# Side-chain changes in a minibinder against a nucleotidyl transferase domain

The binder covers a target surface made of a hydrophobic helix face bordered by basic residues, a loop bearing a phenylalanine, and neighbouring strands with acidic side chains. The target is a polymerase nucleotidyl transferase domain-containing protein. All structures and binding effects described here are model predictions, not experimental findings.

Target sequence: MKEIKEITKKDVQDAEIYLYGSVVEGDYSIGLSDIDVAIVSDVFEDRNRKLEFFGKITKKFFDSPFEFHILTKKEWKMSKRFIRKYRRLDLIT

Starting binder, 84 residues: MKRLYEFPVRVMDQNGRLYPVTLVLDENGVMHVEAPADAERVVRSSRFQDYANVLAAIGREELAAGKPPRRKRRFYSINLAEDQ

The two are predicted to dock like this:
Amino acid sequence: MKEIKEITKKDVQDAEIYLYGSVVEGDYSIGLSDIDVAIVSDVFEDRNRKLEFFGKITKKFFDSPFEFHILTKKEWKMSKRFIRKYRRLDLIT
Amino acid sequence: MKRLYEFPVRVMDQNGRLYPVTLVLDENGVMHVEAPADAERVVRSSRFQDYANVLAAIGREELAAGKPPRRKRRFYSINLAEDQ
């Protein structure tokens, strides 16, 4: 978790990082997905920045239980409509 | 074809509907898209193709490095809401 925060903030200083998925929402016994990680910033309105960061973080954590979603604030707002529970990682110590 | 890498992907449209799509990288480094018929519009989008190419590039790097073939157990989510 700390490594995700460090890598993200180094590249996208204003990013907000949210955790959800079966572990956070309490459905972990059903699915194979463990932890969804939304990385949210309007710098990702630039599609090249979005795709570059997606590739970087996905490659770094390829064999991990994390699933990364690289989103603008509008995309996060849309996704939140379908998420029961989430936590904000960049405010958790 | 031999299925060396599989990338299960969840693709979300502007209405929040999720389409289960699988990207498959074969032994020759060729990427194939396996999707239900109602996902045709989604898998033809330029946004989807951009993400698919990134995942394929990662798989090709793993293959070139001599790493054993591996299926990722989780879905990647691709959100098309802002680009459609």
């Amino acid at each position: 978790m700390k490594e995700i925060k460090e890598i993200t903030k180094k590249d996208v200083q204003d990013a907000e990082i949210y955790l959800y998925g079966s572990v956070v929402e309490g459905d972990y016994s059903i699915g194979l997905s463990d932890i969804d990680v939304a990385i949210v910033s309007d710098v990702f309105e630039d599609r090249n920045r979005k795709l570059e960061f997606f590739g970087k973080i996905t490659k770094k954590f390829f064999d991990s239980p994390f699933e990364f979603h690289i989103l603008t604030k509008k995309e996060w707002k849309m996704s939140k409509r379908f998420i029961r529970k989430y936590r904000r990682l960049d405010l958790i110590t | 074809m031999k299925r060396l890498y599989e990338f299960p992907v969840r693709v979300m449209d502007q209405n929040g509907r999720l389409y289960p799509v699988t990207l498959v990288l074969d032994e020759n480094g060729v990427m194939h898209v396996e999707a239900p018929a109602d996902a045709e519009r989604v898998v033809r989008s330029s946004r989807f193709q951009d993400y698919a190419n990134v995942l394929a590039a990662i798989g090709r790097e793993e293959l070139a490095a001599g790493k054993p073939p591996r299926r990722k157990r989780r879905f990647y989510s691709i959100n098309l809401a802002e680009d459609q």

Each mutant is made from the baseline, the best design at that point, and compared with it.

## The binder's second helix, strands 4 and 5, and the following loop

The first mutant changes R to G at position 47, E to R at position 62 and K to I at position 72. Its predicted binding outlook is positive. In helix 2, binder R47 sits close to target R47 and K50, and glycine removes this clash of like charges. Binder E62 has no stable contact, whereas the arginine lies against target F62 and forms a salt bridge with target D63. In strand 4, binder I72 trades the lysine's hydrogen bond to the target F62 backbone for nonpolar contact with that residue, and binder R74 takes up a bond to that backbone. Any of the three changes could contribute, and all are carried forward.

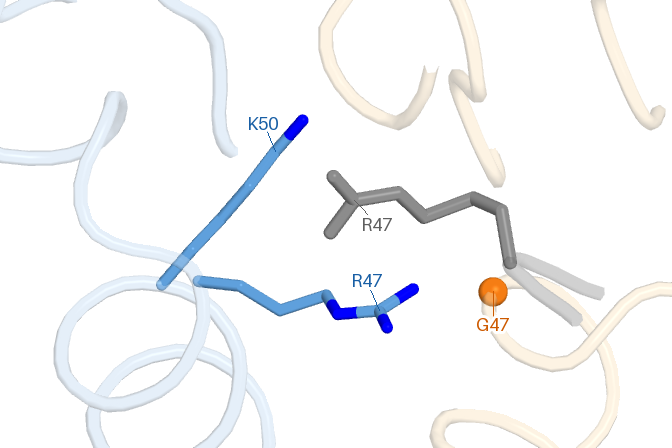
R to G at binder position 47 beside target R47 and K50, with the old side chain gray, the new residue orange and target residues blue. Here and below, any dashes link polar atoms that lie close in one sampled model; the discussion ignores those that don't recur across predictions.

The mutant with V to K at position 54, F to N at position 75 and S to Y at position 77 is predicted to preserve affinity. In helix 2, binder K54 still meets target F54, adds target L51 and G55, and pairs with target E52. In strand 5, binder N75 rests against target H69 but lacks the earlier backbone hydrogen bond to target E67. Binder Y77 gives up the serine's bond to target H69 and touches target E75. Gains and losses may cancel, and the baseline stands.

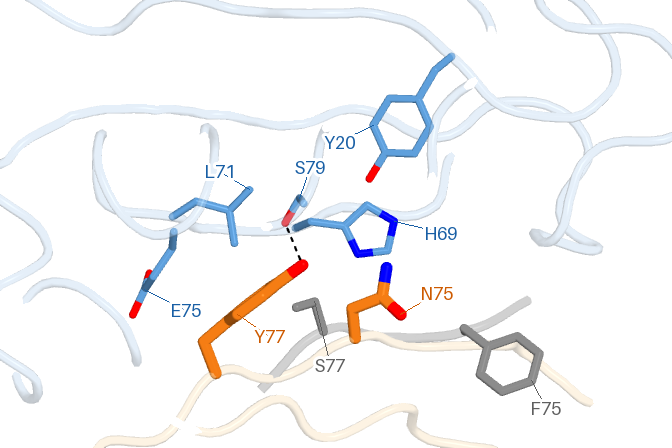
S to Y at binder position 77 and F to N at position 75 near target H69, L71 and E75, with the old binder laid onto the new pose.

N to S at position 79 can be called neutral for predicted binding. Both versions of this loop residue make a backbone hydrogen bond to target K50. Serine replaces contact with target L71 and E75 by a hydrogen bond to that glutamate, which the binder A81 backbone also engages. The exchange appears even and is not kept.

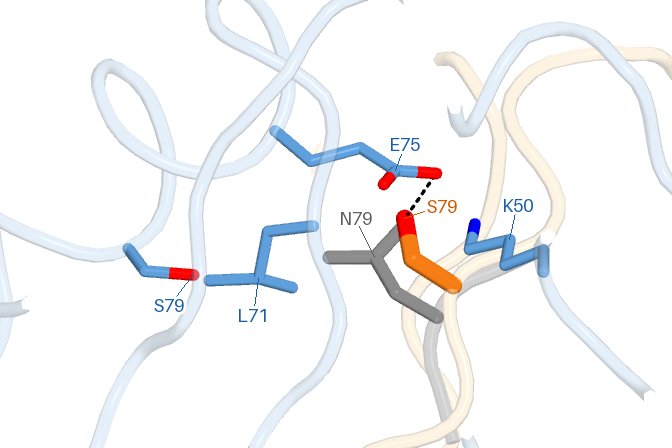
N to S at binder position 79, with target K50, L71, E75 and S79.

Consider R to V at position 74: relative to the baseline, computed affinity rises sharply. The arginine in strand 5 hydrogen-bonds to the backbone of target F62 and S64 and leans on target P65. Valine instead meets target F54, and the pose shifts. Binder R70 reaches target F62 and binder R73 forms a salt bridge with target D34, while binder Y76 leaves target T58 and binder S77 leaves target H69. A compact, strand-favoring hydrophobic residue plausibly seats the sheet better against the target helix. This mutant becomes the baseline.

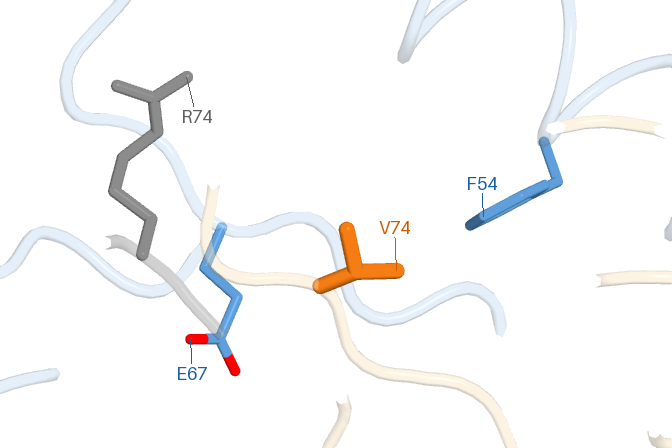
R to V at binder position 74 near target F54 and E67, with the old binder laid onto the new pose.

## The binder's first strand and the hydrophobic face

In this model, D to V at position 13, Q to V at position 14 and L to E at position 55 together leave the binder far worse at binding. Binder positions 13 and 14 at most graze target M78, before or after. Binder E55 stays against target F54, putting a carboxylate where leucine offers a nonpolar surface. The pose shifts: despite some new contacts, binder Y5 and F7 lose target F62, and binder R10 loses its salt bridge to target D36. Burying a charge is a likely cause, although that change is not isolated. None is kept.

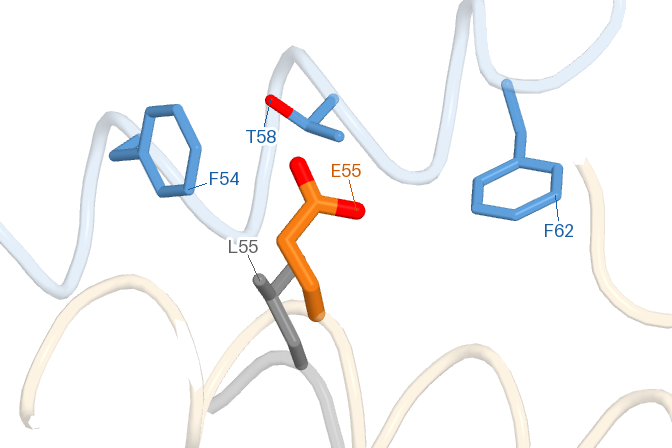
L to E at binder position 55, with target F54, T58 and F62.

F to Y at position 7 is likely a wash for predicted binding. Either ring in strand 1 lies against target F62, and the added hydroxyl finds no evident partner. The baseline keeps phenylalanine.

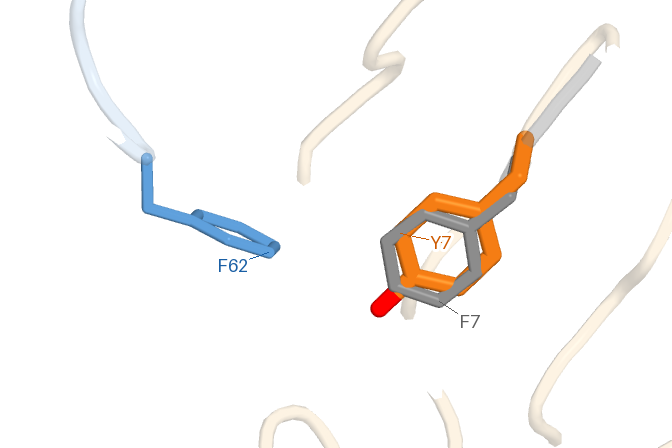
F to Y at binder position 7, with target F62.

For M to T at position 12, the predicted outlook is strongly negative. Methionine extends from strand 1 to target E75, while the shorter threonine makes no lasting contact. Binder R73 also loses its salt bridge with target D34, and binder F75 loses target L71. The long, flexible side chain may support this whole edge of the interface, and it is retained.

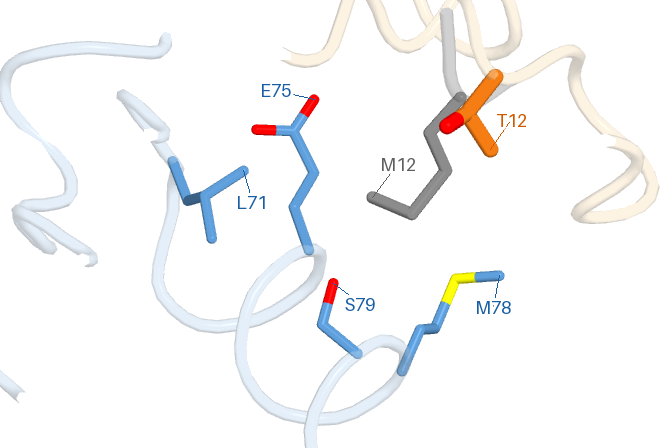
M to T at binder position 12, with target L71, E75, M78 and S79.

## Around the target's F62 loop and adjoining strand

The mutant with R to E at position 62, I to K at position 72 and S to D at position 77 is modelled as strongly affinity-lowering. Binder E62 still touches target F62 but cannot pair with target D63. Binder K72 also keeps that contact and bonds to the backbone of target F61 and F66. Binder D77 loses the serine's hydrogen bonds to target K50 and E75, and binder Y76 comes off target F54. Acidic residues may be unwelcome near target D63 and E75, but the individual effects cannot be separated. The baseline is unchanged.

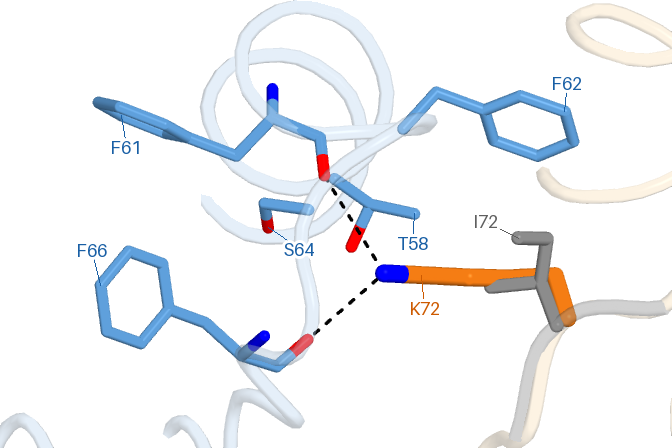
I to K at binder position 72, with target F61, F62, S64 and F66.

The combination of F to V at position 75, S to A at position 77 and D to L at position 83 counts as a heavy loss for predicted binding. Binder V75 keeps target E67 and H69 and gains a backbone hydrogen bond with target F68, but no longer reaches target L71. Binder A77 offers only a backbone bond to target K50, and binder L83 forfeits a salt bridge from its loop to target R47. Binder R62 also parts from target D63. Reduced nonpolar coverage and lost charge pairs may both matter, and the mutant is dropped.

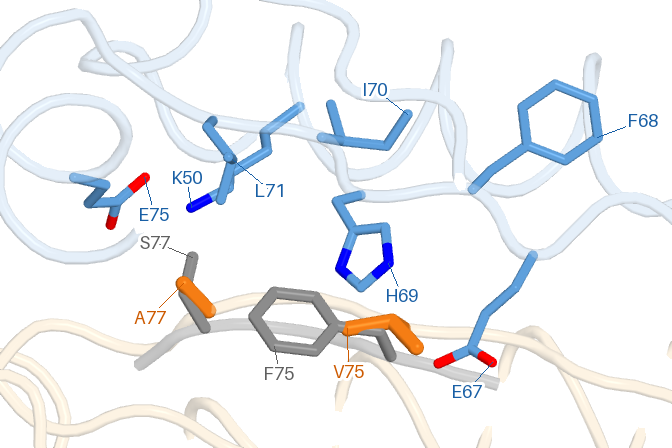
F to V at binder position 75 and S to A at position 77, with target K50, E67, F68, H69, L71 and E75.

Consider I to Q at position 58, R to I at position 62 and R to S at position 73: expected affinity falls far below the baseline. Binder I58 spans target T58, K59 and F62, whereas glutamine hydrogen-bonds to target G55 and T58 and leaves the aromatic ring. Binder I62 keeps target F62 without the salt bridge to target D63. In the loop, binder S73 bonds to target E67 but loses the pairing with target D34. The new hydrogen bonds apparently do not repay these combined losses, so the baseline stands.

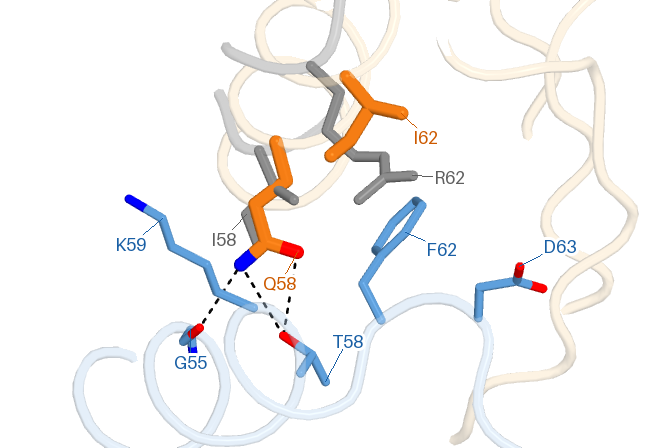
I to Q at binder position 58 and R to I at position 62, with target G55, T58, K59, F62 and D63.

## The target's F54 helix and the interface rim

In this model, Y to L at position 51 appears to leave the binder better at binding. The tyrosine in helix 2 touches target L51 and F54, and leucine keeps only the latter. Elsewhere, binder Y76 gains contact with target K50 and binder E82 with target R47. The smaller side chain may let its surroundings settle closer to the target. This change joins the baseline.

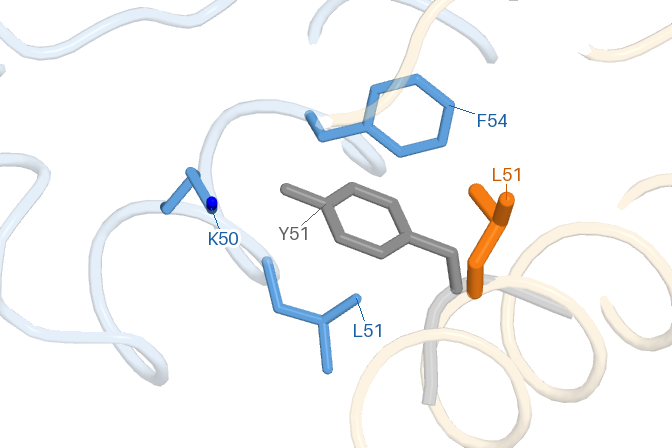
Y to L at binder position 51, with target K50, L51 and F54.

S to A at position 77, now alone, is predicted to be a wash. Alanine loses the side-chain hydrogen bonds to target K50 and E75, but keeps the backbone bond to the lysine and rests against the glutamate. The hydroxyl thus seems dispensable, which suggests that the earlier loss involving this change owes more to binder positions 75 and 83, though the baselines differ. Serine stays.

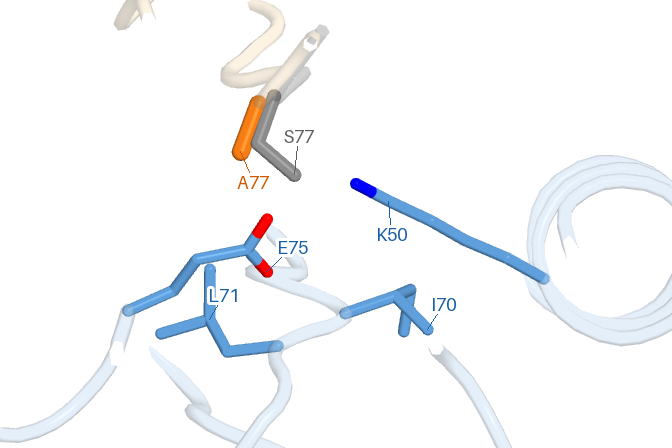
S to A at binder position 77, with target K50, I70, L71 and E75.

The computed outlook for V to E at position 54 is neutral. Glutamate keeps target L51 and exchanges target F54 for G55. Since lysine is also tolerated here within a combined mutant, this helix position probably lets a charged tip escape toward solvent. Valine is retained.

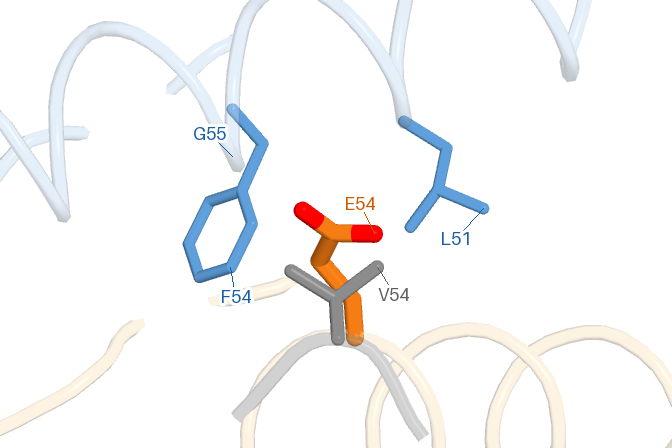
V to E at binder position 54, with target L51, F54 and G55.

E to K at position 61 is modelled as affinity-preserving. A salt bridge from helix 2 to target K59 gives way to contact between like charges. The contacts do not explain why this costs so little, and the change is not adopted.

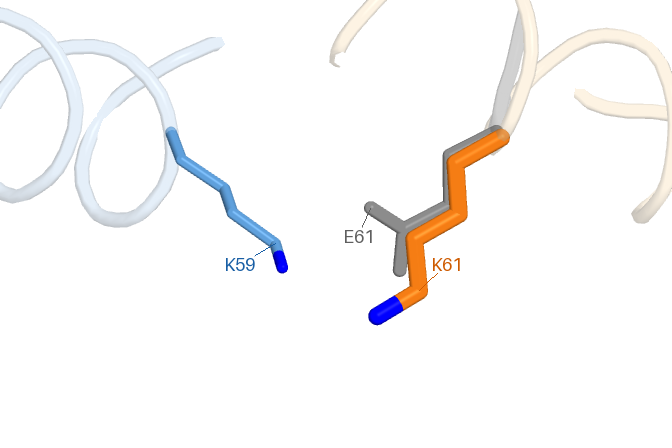
E to K at binder position 61, with target K59.

E to K at position 82 can be called neutral for predicted binding. This loop residue loses its salt bridge with target R47 and has no stable partner, but binder D83 takes over the pairing, which may compensate. The baseline keeps glutamate.

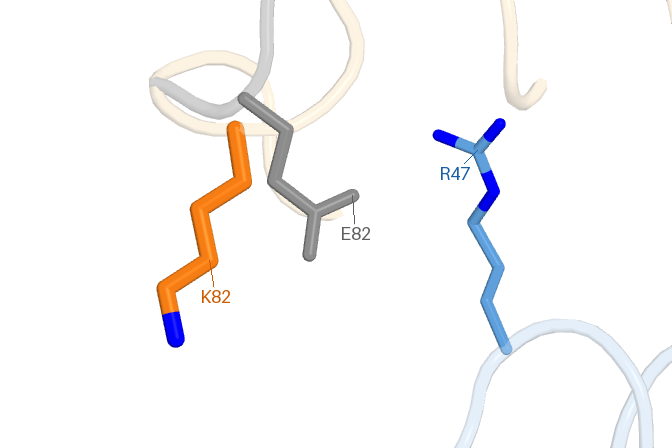
E to K at binder position 82, with target R47.

Consider F to V at position 7: predicted affinity is lowered relative to the baseline. Valine fails to reach target F62, while binder I58 loses target T58 and binder E82 sits less closely against target R47. With tyrosine tolerated here, the position appears to need the reach of an aromatic ring. The change is not kept.

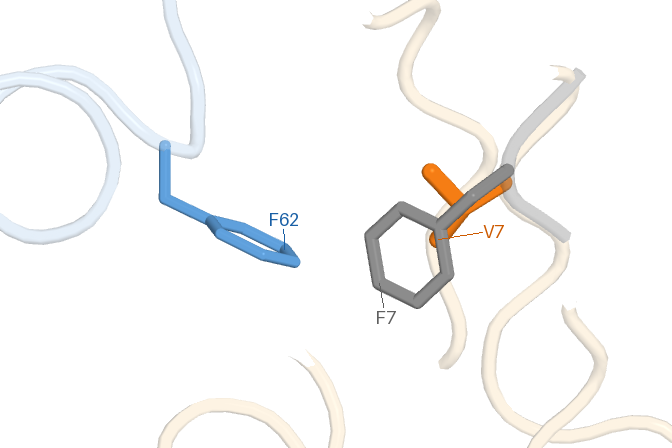
F to V at binder position 7, with target F62.

## The whole interface

The best design carries R to G at position 47, Y to L at position 51, E to R at position 62, K to I at position 72 and R to V at position 74. It is predicted to bind far better than the starting binder, with a confidently modelled interface.

Final sequence: MKRLYEFPVRVMDQNGRLYPVTLVLDENGVMHVEAPADAERVVRSSGFQDLANVLAAIGRERLAAGKPPRRIRVFYSINLAEDQ

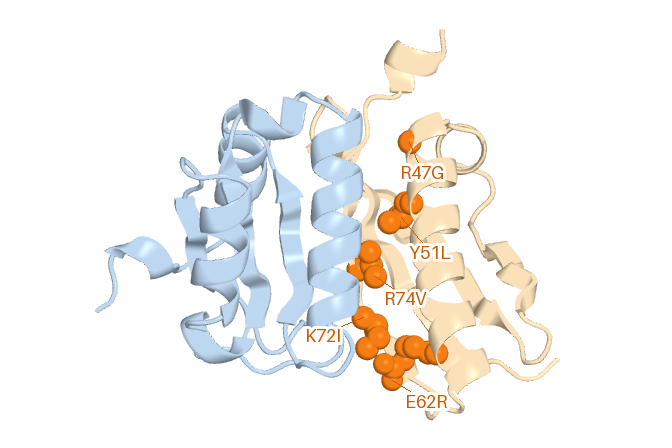
The final complex, with the target pale blue, the binder pale orange and side chains that differ from the start as orange spheres.

The predictions favor nonpolar coverage of two target phenylalanines. Binder L51, L55, V74 and Y76 gather at target F54, with valine at position 74 giving the largest isolated gain. Target F62 is met by an aromatic ring at binder position 7 and by binder I58 and I72. At the other edge, the models favor methionine at binder position 12 and, less certainly, a large ring at position 75.

Around this core, the favored design sets binder R10, R62, R70 and R73 against the target's acidic residues, and binder carboxylates near target R47. Binder positions 54, 61 and 82 tolerate changes of charge, while position 77 accepts alanine and position 79 serine. The predictions argue against small branched residues at binder positions 7 and 12. On the evidence of combined changes only, they also disfavor polar residues at binder positions 55 and 58, arginine at position 47, and removal of the arginines facing the target's acidic loops.